# Substitutions in a minibinder against a halobacterial DUF3168 protein

The target was a DUF3168 domain-containing protein from Halobacteria.

Target sequence: MTYGSHEALADVIDDLRNHDDLVDLLEDGSAIDEGWPRKPQDHDIVVRVQPITESSSHMGGGTERVFRFQVSVVATADWRSDQQAPTYQMAKIMHQIAERLDVGAQSPYAEPGEIVSGSWEEVTGNRIALIEDWRVTVRQRR

Starting binder sequence: SRLSRRERKRRIVEHHAELIVIAISMLQEAEREAAADPASTEQDRAALRRSIADAEELKTEILEKVA

Predicted starting complex, target first:
Amino acid sequence: MTYGSHEALADVIDDLRNHDDLVDLLEDGSAIDEGWPRKPQDHDIVVRVQPITESSSHMGGGTERVFRFQVSVVATADWRSDQQAPTYQMAKIMHQIAERLDVGAQSPYAEPGEIVSGSWEEVTGNRIALIEDWRVTVRQRR
Amino acid sequence: SRLSRRERKRRIVEHHAELIVIAISMLQEAEREAAADPASTEQDRAALRRSIADAEELKTEILEKVA
Repeated sequence: MTYGSHEALADVIDDLRNHDDLVDLLEDGSAIDEGWPRKPQDHDIVVRVQPITESSSHMGGGTERVFRFQVSVVATADWRSDQQAPTYQMAKIMHQIAERLDVGAQSPYAEPGEIVSGSWEEVTGNRIALIEDWRVTVRQRR
Repeated sequence: SRLSRRERKRRIVEHHAELIVIAISMLQEAEREAAADPASTEQDRAALRRSIADAEELKTEILEKVA
């Protein structure tokens, strides 16, 4: 069985989708997905995960892969709308994501993840995103 | 990482607290812009004030967990 970078990313996404505290903030797990939201979404806030570096050499066991990926919490409508500014909720969501990525040697992770960087970004359509780059070590499933 | 779990959590919380400070600044700017916009309602401006208050509370809450 071949385990590559897209399987590792899928395992991270599945882990996030099984974290109830995170999913409750997003209404359901379908708000968490791979890629970037190029069209309007059904959810008010989505979580998107994109690979930056697809894989690196195994260390110590031959079944671990190190990834650098970007986690984006993205408001799907104009964040300055008269109804509500979502930045508080977006920060809360990103903190819950960090709670999972920092768990250490617990499936799917071989070790605690590390934040590489973080920023708020204004994107097309007066949307706002909270973006963090993470380094994550994933243990291959058998 | 060789940092302890407590030290890693502190680093994450401090990082997120800084991002919350930035979000509060952005919300305060949005509130000032809404105050100048004749199309804005007081209900909408009050929602922005509540969002600022909630962000301050979140910042305090997460920082207290690592104090």

All structures and binding outcomes described here were computed, and none was measured.

1. The first candidate carried H15L, in the binder's first helix, where His15 had rested against target Ile115 and hydrogen-bonded to target Glu132. The substitution was predicted to boost binding greatly, and this became the best design so far. Leu15 gave up the hydrogen bond but lay against target Ile115 and Ser117, while binder Ile12 gained contact with target Trp134. Better nonpolar packing may have helped in this particular design.

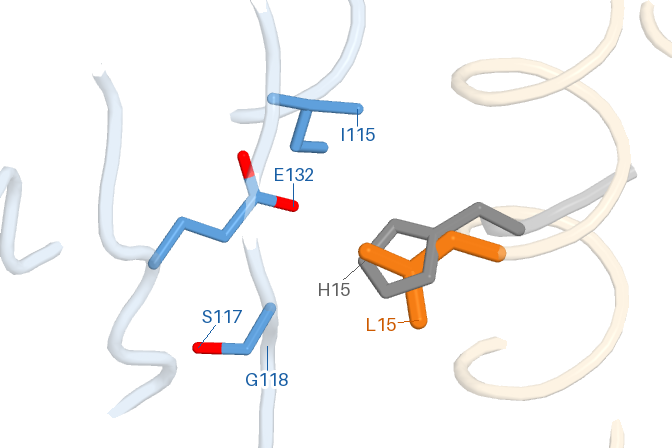
H15L, with the old side chain in gray, the new one in orange, and target Ile115, Ser117, Gly118 and Glu132 in blue. Only one of the repeated predictions is pictured each time, with dashes for its possible hydrogen bonds; only those that persist from model to model count as bonds in the text.

2. With Leu15 carried forward, L58R changed a second-helix leucine that had sat against target Tyr88, Ala91 and Lys92. This candidate was expected to be a weaker binder and was set aside. Arg58 kept the same neighbours, but binder His16 lost its hydrogen bond to target His95, and binder Ala55 lost contact with target Tyr88. A long, positive side chain probably suited this patch beside a lysine less well than leucine.

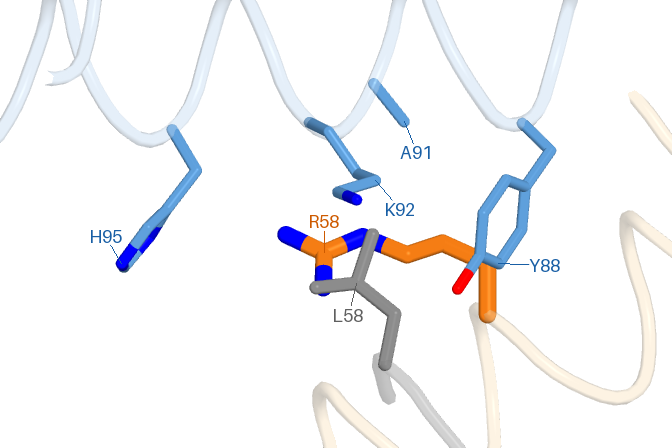
L58R beside target Tyr88, Ala91, Lys92 and His95.

3. H16N replaced a first-helix histidine that had touched target Met94, His95 and Glu132, hydrogen-bonding to the latter two. It was predicted to be very harmful, so His16 stayed. Asn16 retained only the hydrogen bond to Glu132, and binder Ile12 parted from target Ala98. The smaller amide apparently could not span the gap between the target's helix and strand as the ring had.

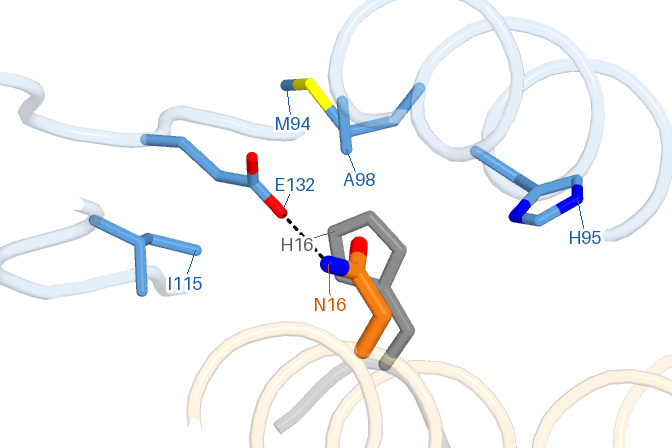
H16N among target Met94, His95, Ala98, Ile115 and Glu132.

4. Near the end of the second helix, I62N altered a residue that had leaned on target His95. Predicted binding diminished sharply, and the substitution was dropped. Asn62 only grazed that histidine, while binder Ala55 lost target Tyr88 and binder Leu58 lost target Lys92. The nonpolar bulk of isoleucine probably helped seat this whole stretch of helix.

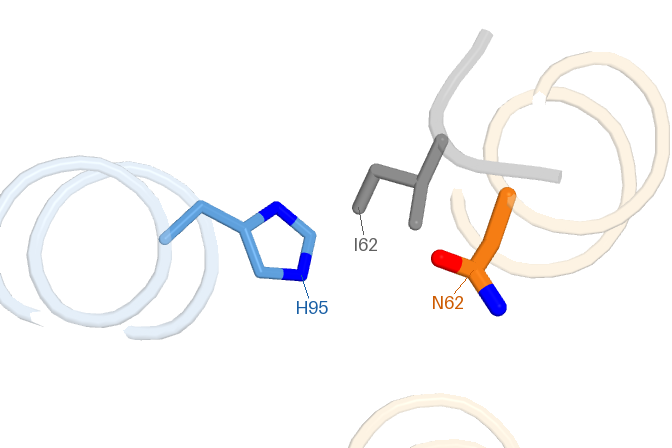
I62N next to target His95.

5. A34V enlarged a first-helix alanine that had made no consistent contact with the target. It was predicted to be harmless but offered no advantage, leaving the best design so far unchanged. Val34 did reach target Gln83, but a small nonpolar contact with a polar residue at the edge of the interface presumably added little.

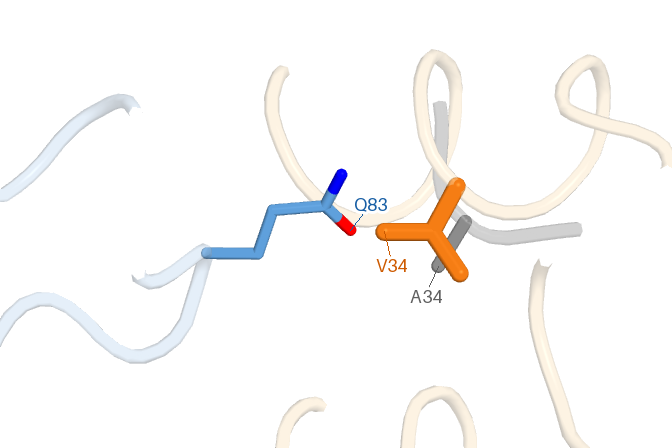
A34V with target Gln83.

6. L27D put a negative charge in the first helix, where Leu27 had only brushed target Ala85 and Thr87. The result was expected to be a much weaker binder and was not kept. Asp27 scarcely reached target Gln84, and packing was lost elsewhere, including binder Leu15 against target Ser117 and binder Asp54 against target Tyr88. Aspartate is costly to shield from water and forms helices poorly, either of which might have unsettled the fit.

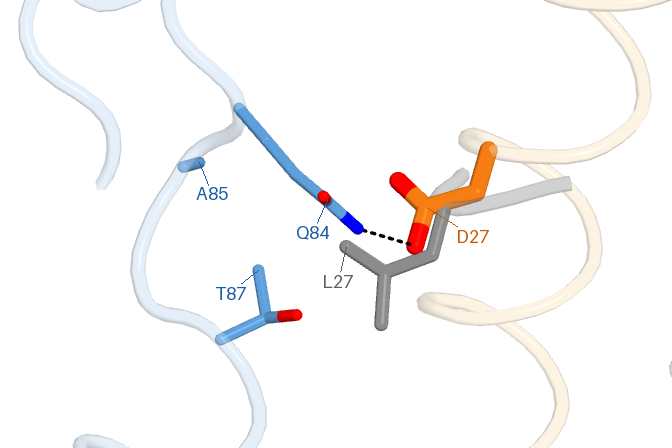
L27D near target Gln84, Ala85 and Thr87.

7. In I22T, threonine replaced a first-helix isoleucine that had lain against target Trp120. This was predicted to diminish binding, so isoleucine remained. Thr22 still met the tryptophan, and binder Ala23 gained contact with target Thr87. The likely cost was chemical, since a smaller side chain bearing a hydroxyl offers less nonpolar surface to an aromatic ring.

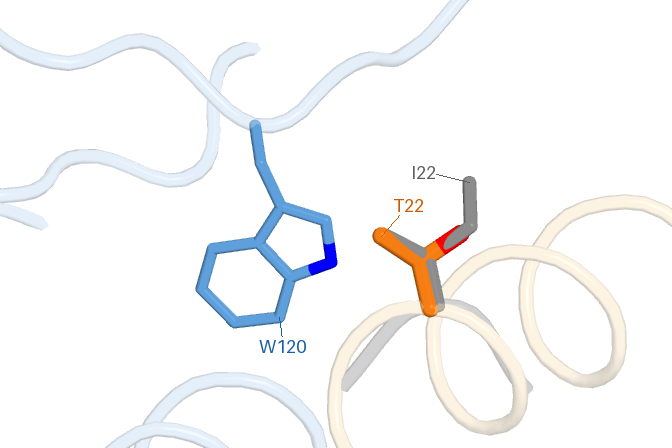
I22T beside target Trp120.

8. L27S placed a small, uncharged residue where binder Leu27 had lightly touched target Ala85 and Thr87. It was predicted to be strongly harmful and was discarded. The binder shifted on the target, Ser27 just skimmed target Ser81, and binder Leu15 lost target Ser117. Because serine and aspartate both fared badly, charge alone was an unlikely explanation. Leucine's nonpolar bulk or helical preference may have supported the binder's shape.

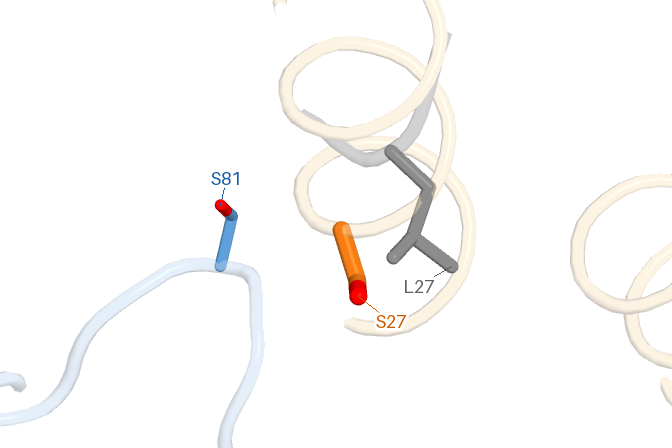
L27S near target Ser81, with the old binder laid onto the new pose.

9. R8M changed an arginine early in the first helix that had formed a salt bridge with target Asp102, hydrogen-bonded to its backbone and touched target Pro112. A weaker binder was expected, and Arg8 was retained. Met8 lost all those interactions and settled against target Glu114. Methionine has a long side chain, but it probably could not make up for arginine's charge and hydrogen-bond donors.

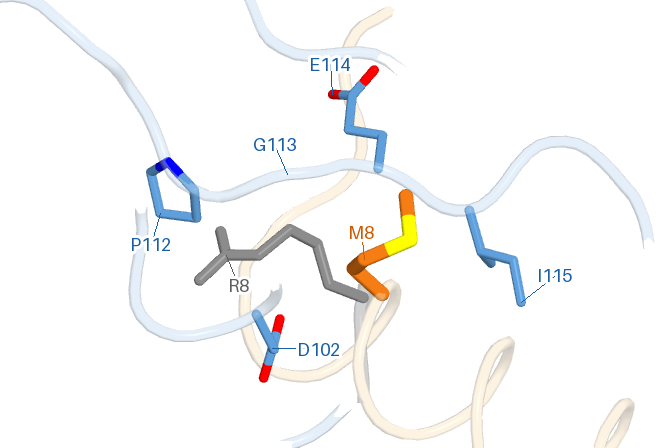
R8M with target Asp102, Pro112, Gly113, Glu114 and Ile115.

10. I20V trimmed a first-helix isoleucine that had made only glancing contact with target Ala91. The substitution was predicted to be harmful and went no further. Val20 touched that alanine just as lightly, and binder Ala23 gained target Thr87, so the contacts did not explain the result.

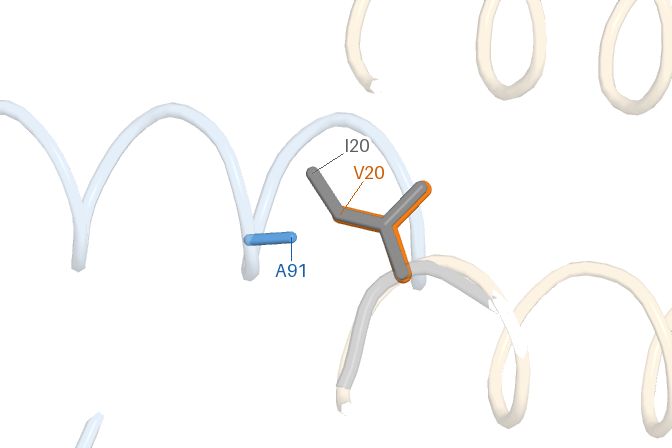
I20V next to target Ala91.

11. A55L lengthened a second-helix side chain that had rested on target Tyr88. This candidate was expected to be a stronger binder, making H15L/A55L the best design so far. Leu55 covered both Thr87 and Tyr88 of the target, and binder Ala23 also met that threonine. Leucine probably filled space that alanine had left open at the start of the target helix. The gain came even though binder Asp44 now lay near the like-charged target Asp82.

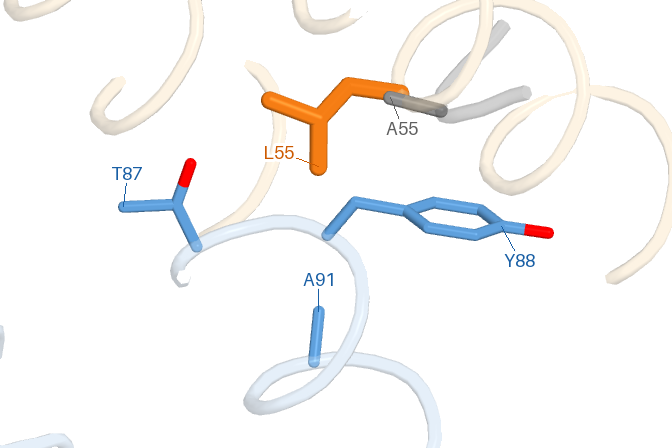
A55L beside target Thr87, Tyr88 and Ala91.

12. With Leu55 in place, L15H restored histidine where binder Leu15 had contacted target Ile115 and Ser117. The reversal was predicted to be harmless, and with nothing gained, Leu15 stayed. His15 kept target Ile115 and recovered its hydrogen bond to target Glu132, while binder Ile12 lost target Trp134. Leucine's large earlier advantage thus seemed to depend on the rest of the design. Perhaps Leu55 made this position less critical, though the contacts did not show how.

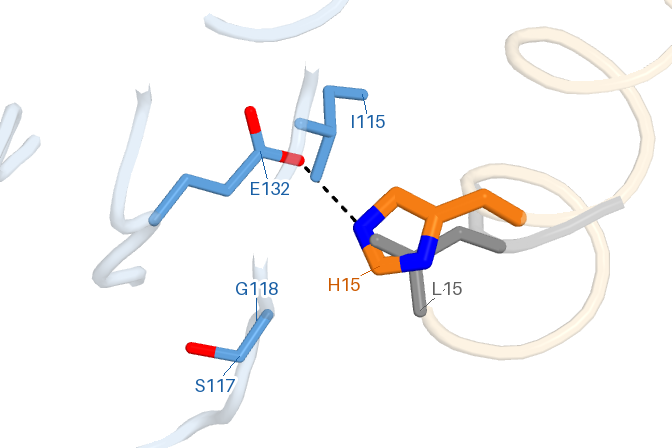
L15H among target Ile115, Ser117, Gly118 and Glu132.

13. H16Y introduced a larger ring where binder His16 had nestled against target Met94 and His95 and hydrogen-bonded to target His95 and Glu132. Binding was predicted to diminish greatly, and histidine was kept. Tyr16 reached target Ala98 and hydrogen-bonded to Glu132 and the Met94 backbone, but no longer to His95. Binder Ile12 lost target Ile115 and Trp134, and binder Leu15 lost target Ser117. Tyrosine seemingly made its own contacts by pushing its neighbours off theirs.

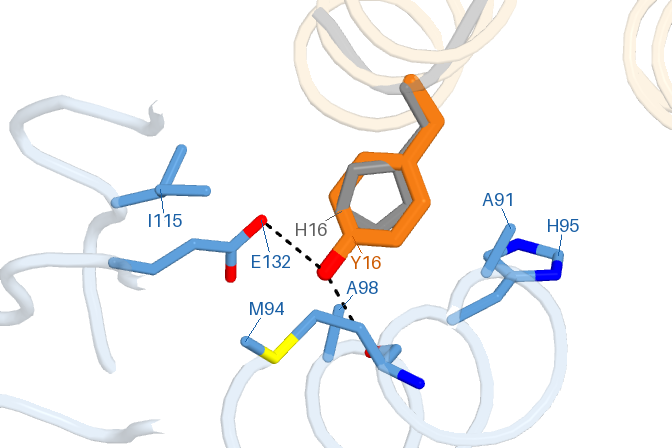
H16Y with target Met94, His95, Ala98, Ile115 and Glu132.

14. R50V removed a positive charge from the second helix, at a position with no lasting target contact. It was predicted to be neutral and was not adopted. Val50 did not engage the target either, which suggested that this position contributed little to the interface.

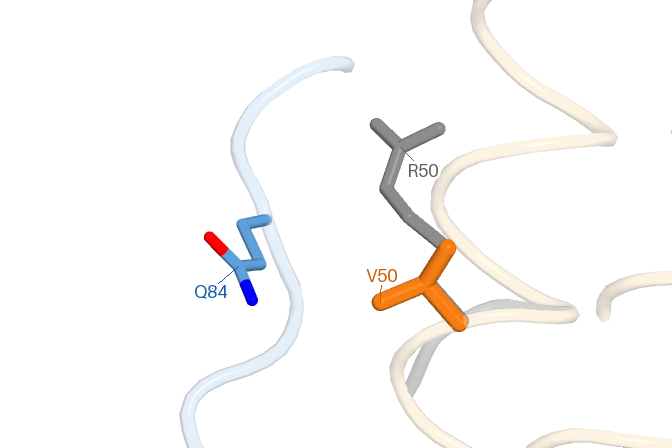
R50V with target Gln84.

15. D44Q neutralized the second-helix aspartate that had sat near target Asp82. Expected binding was about the same, so the best design so far stood. Gln44 removed the pairing of negative charges and formed no stable contact of its own. Any repulsion from that target loop had probably been weak, perhaps screened by water.

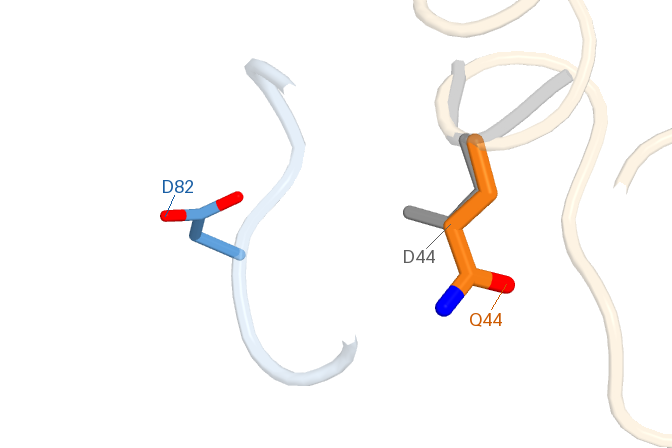
D44Q near target Asp82.

16. I22M put a flexible, unbranched side chain where binder Ile22 had pressed against target Trp120. It was predicted to be harmless, without a benefit that would carry it forward. Met22 touched the ring only faintly. Since threonine had kept the contact and still fared worse, nonpolar character may have mattered more here than a close fit.

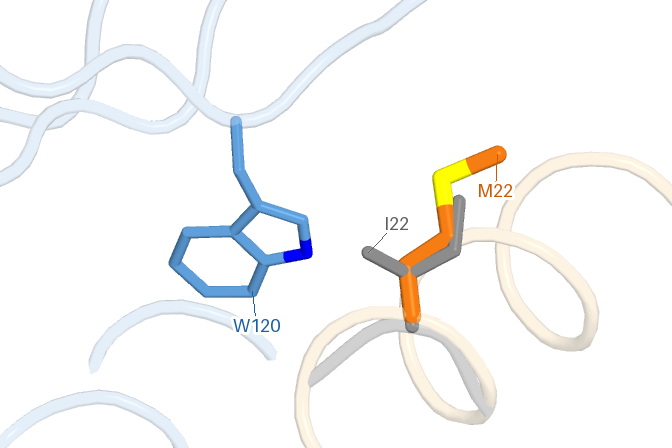
I22M beside target Trp120.

The best design overall was H15L/A55L. It was expected to be a much stronger binder than the starting design, and its interface was modelled with confidence.

Final binder sequence: SRLSRRERKRRIVELHAELIVIAISMLQEAEREAAADPASTEQDRAALRRSIADLEELKTEILEKVA

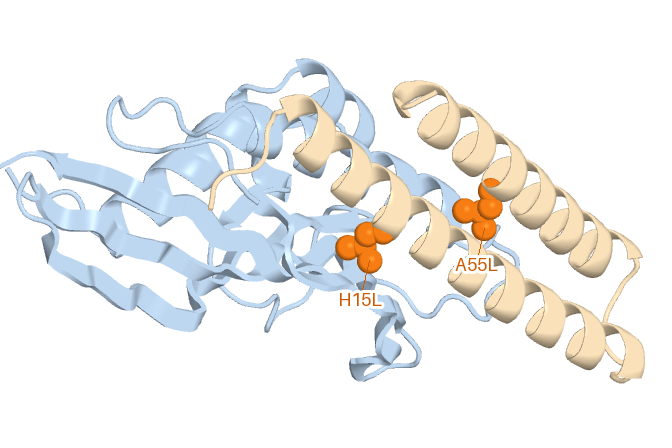
The whole final complex, with the target in pale blue, the binder in pale orange and the H15L/A55L side chains as orange spheres.

The predictions favored a largely nonpolar face with specific polar anchors. On the first helix, those anchors were a positive Arg8 against target Asp102, and His16 linking target His95 and Glu132. Binder Ile12 and Leu15 lay along the target strand at Ile115, although histidine served about equally at position 15 once Leu55 was present. Binder Leu19, Ile22, Ala23 and Met26 gathered around target Trp120. Of these, only position 22 was varied, and it preferred a nonpolar side chain.

On the second helix, the predictions favored sizeable nonpolar residues: Leu55 and Leu58 around target Tyr88, and Ile62 against target His95. They also favored keeping binder Ile20 and Leu27 despite their light contacts, while the substitutions at binder positions 34, 44 and 50 made little difference. The binder changes to avoid, by these predictions, were losing the arginine at 8, shrinking or enlarging His16, shortening Ile20, and putting polar or charged side chains at 22, 27, 58 or 62.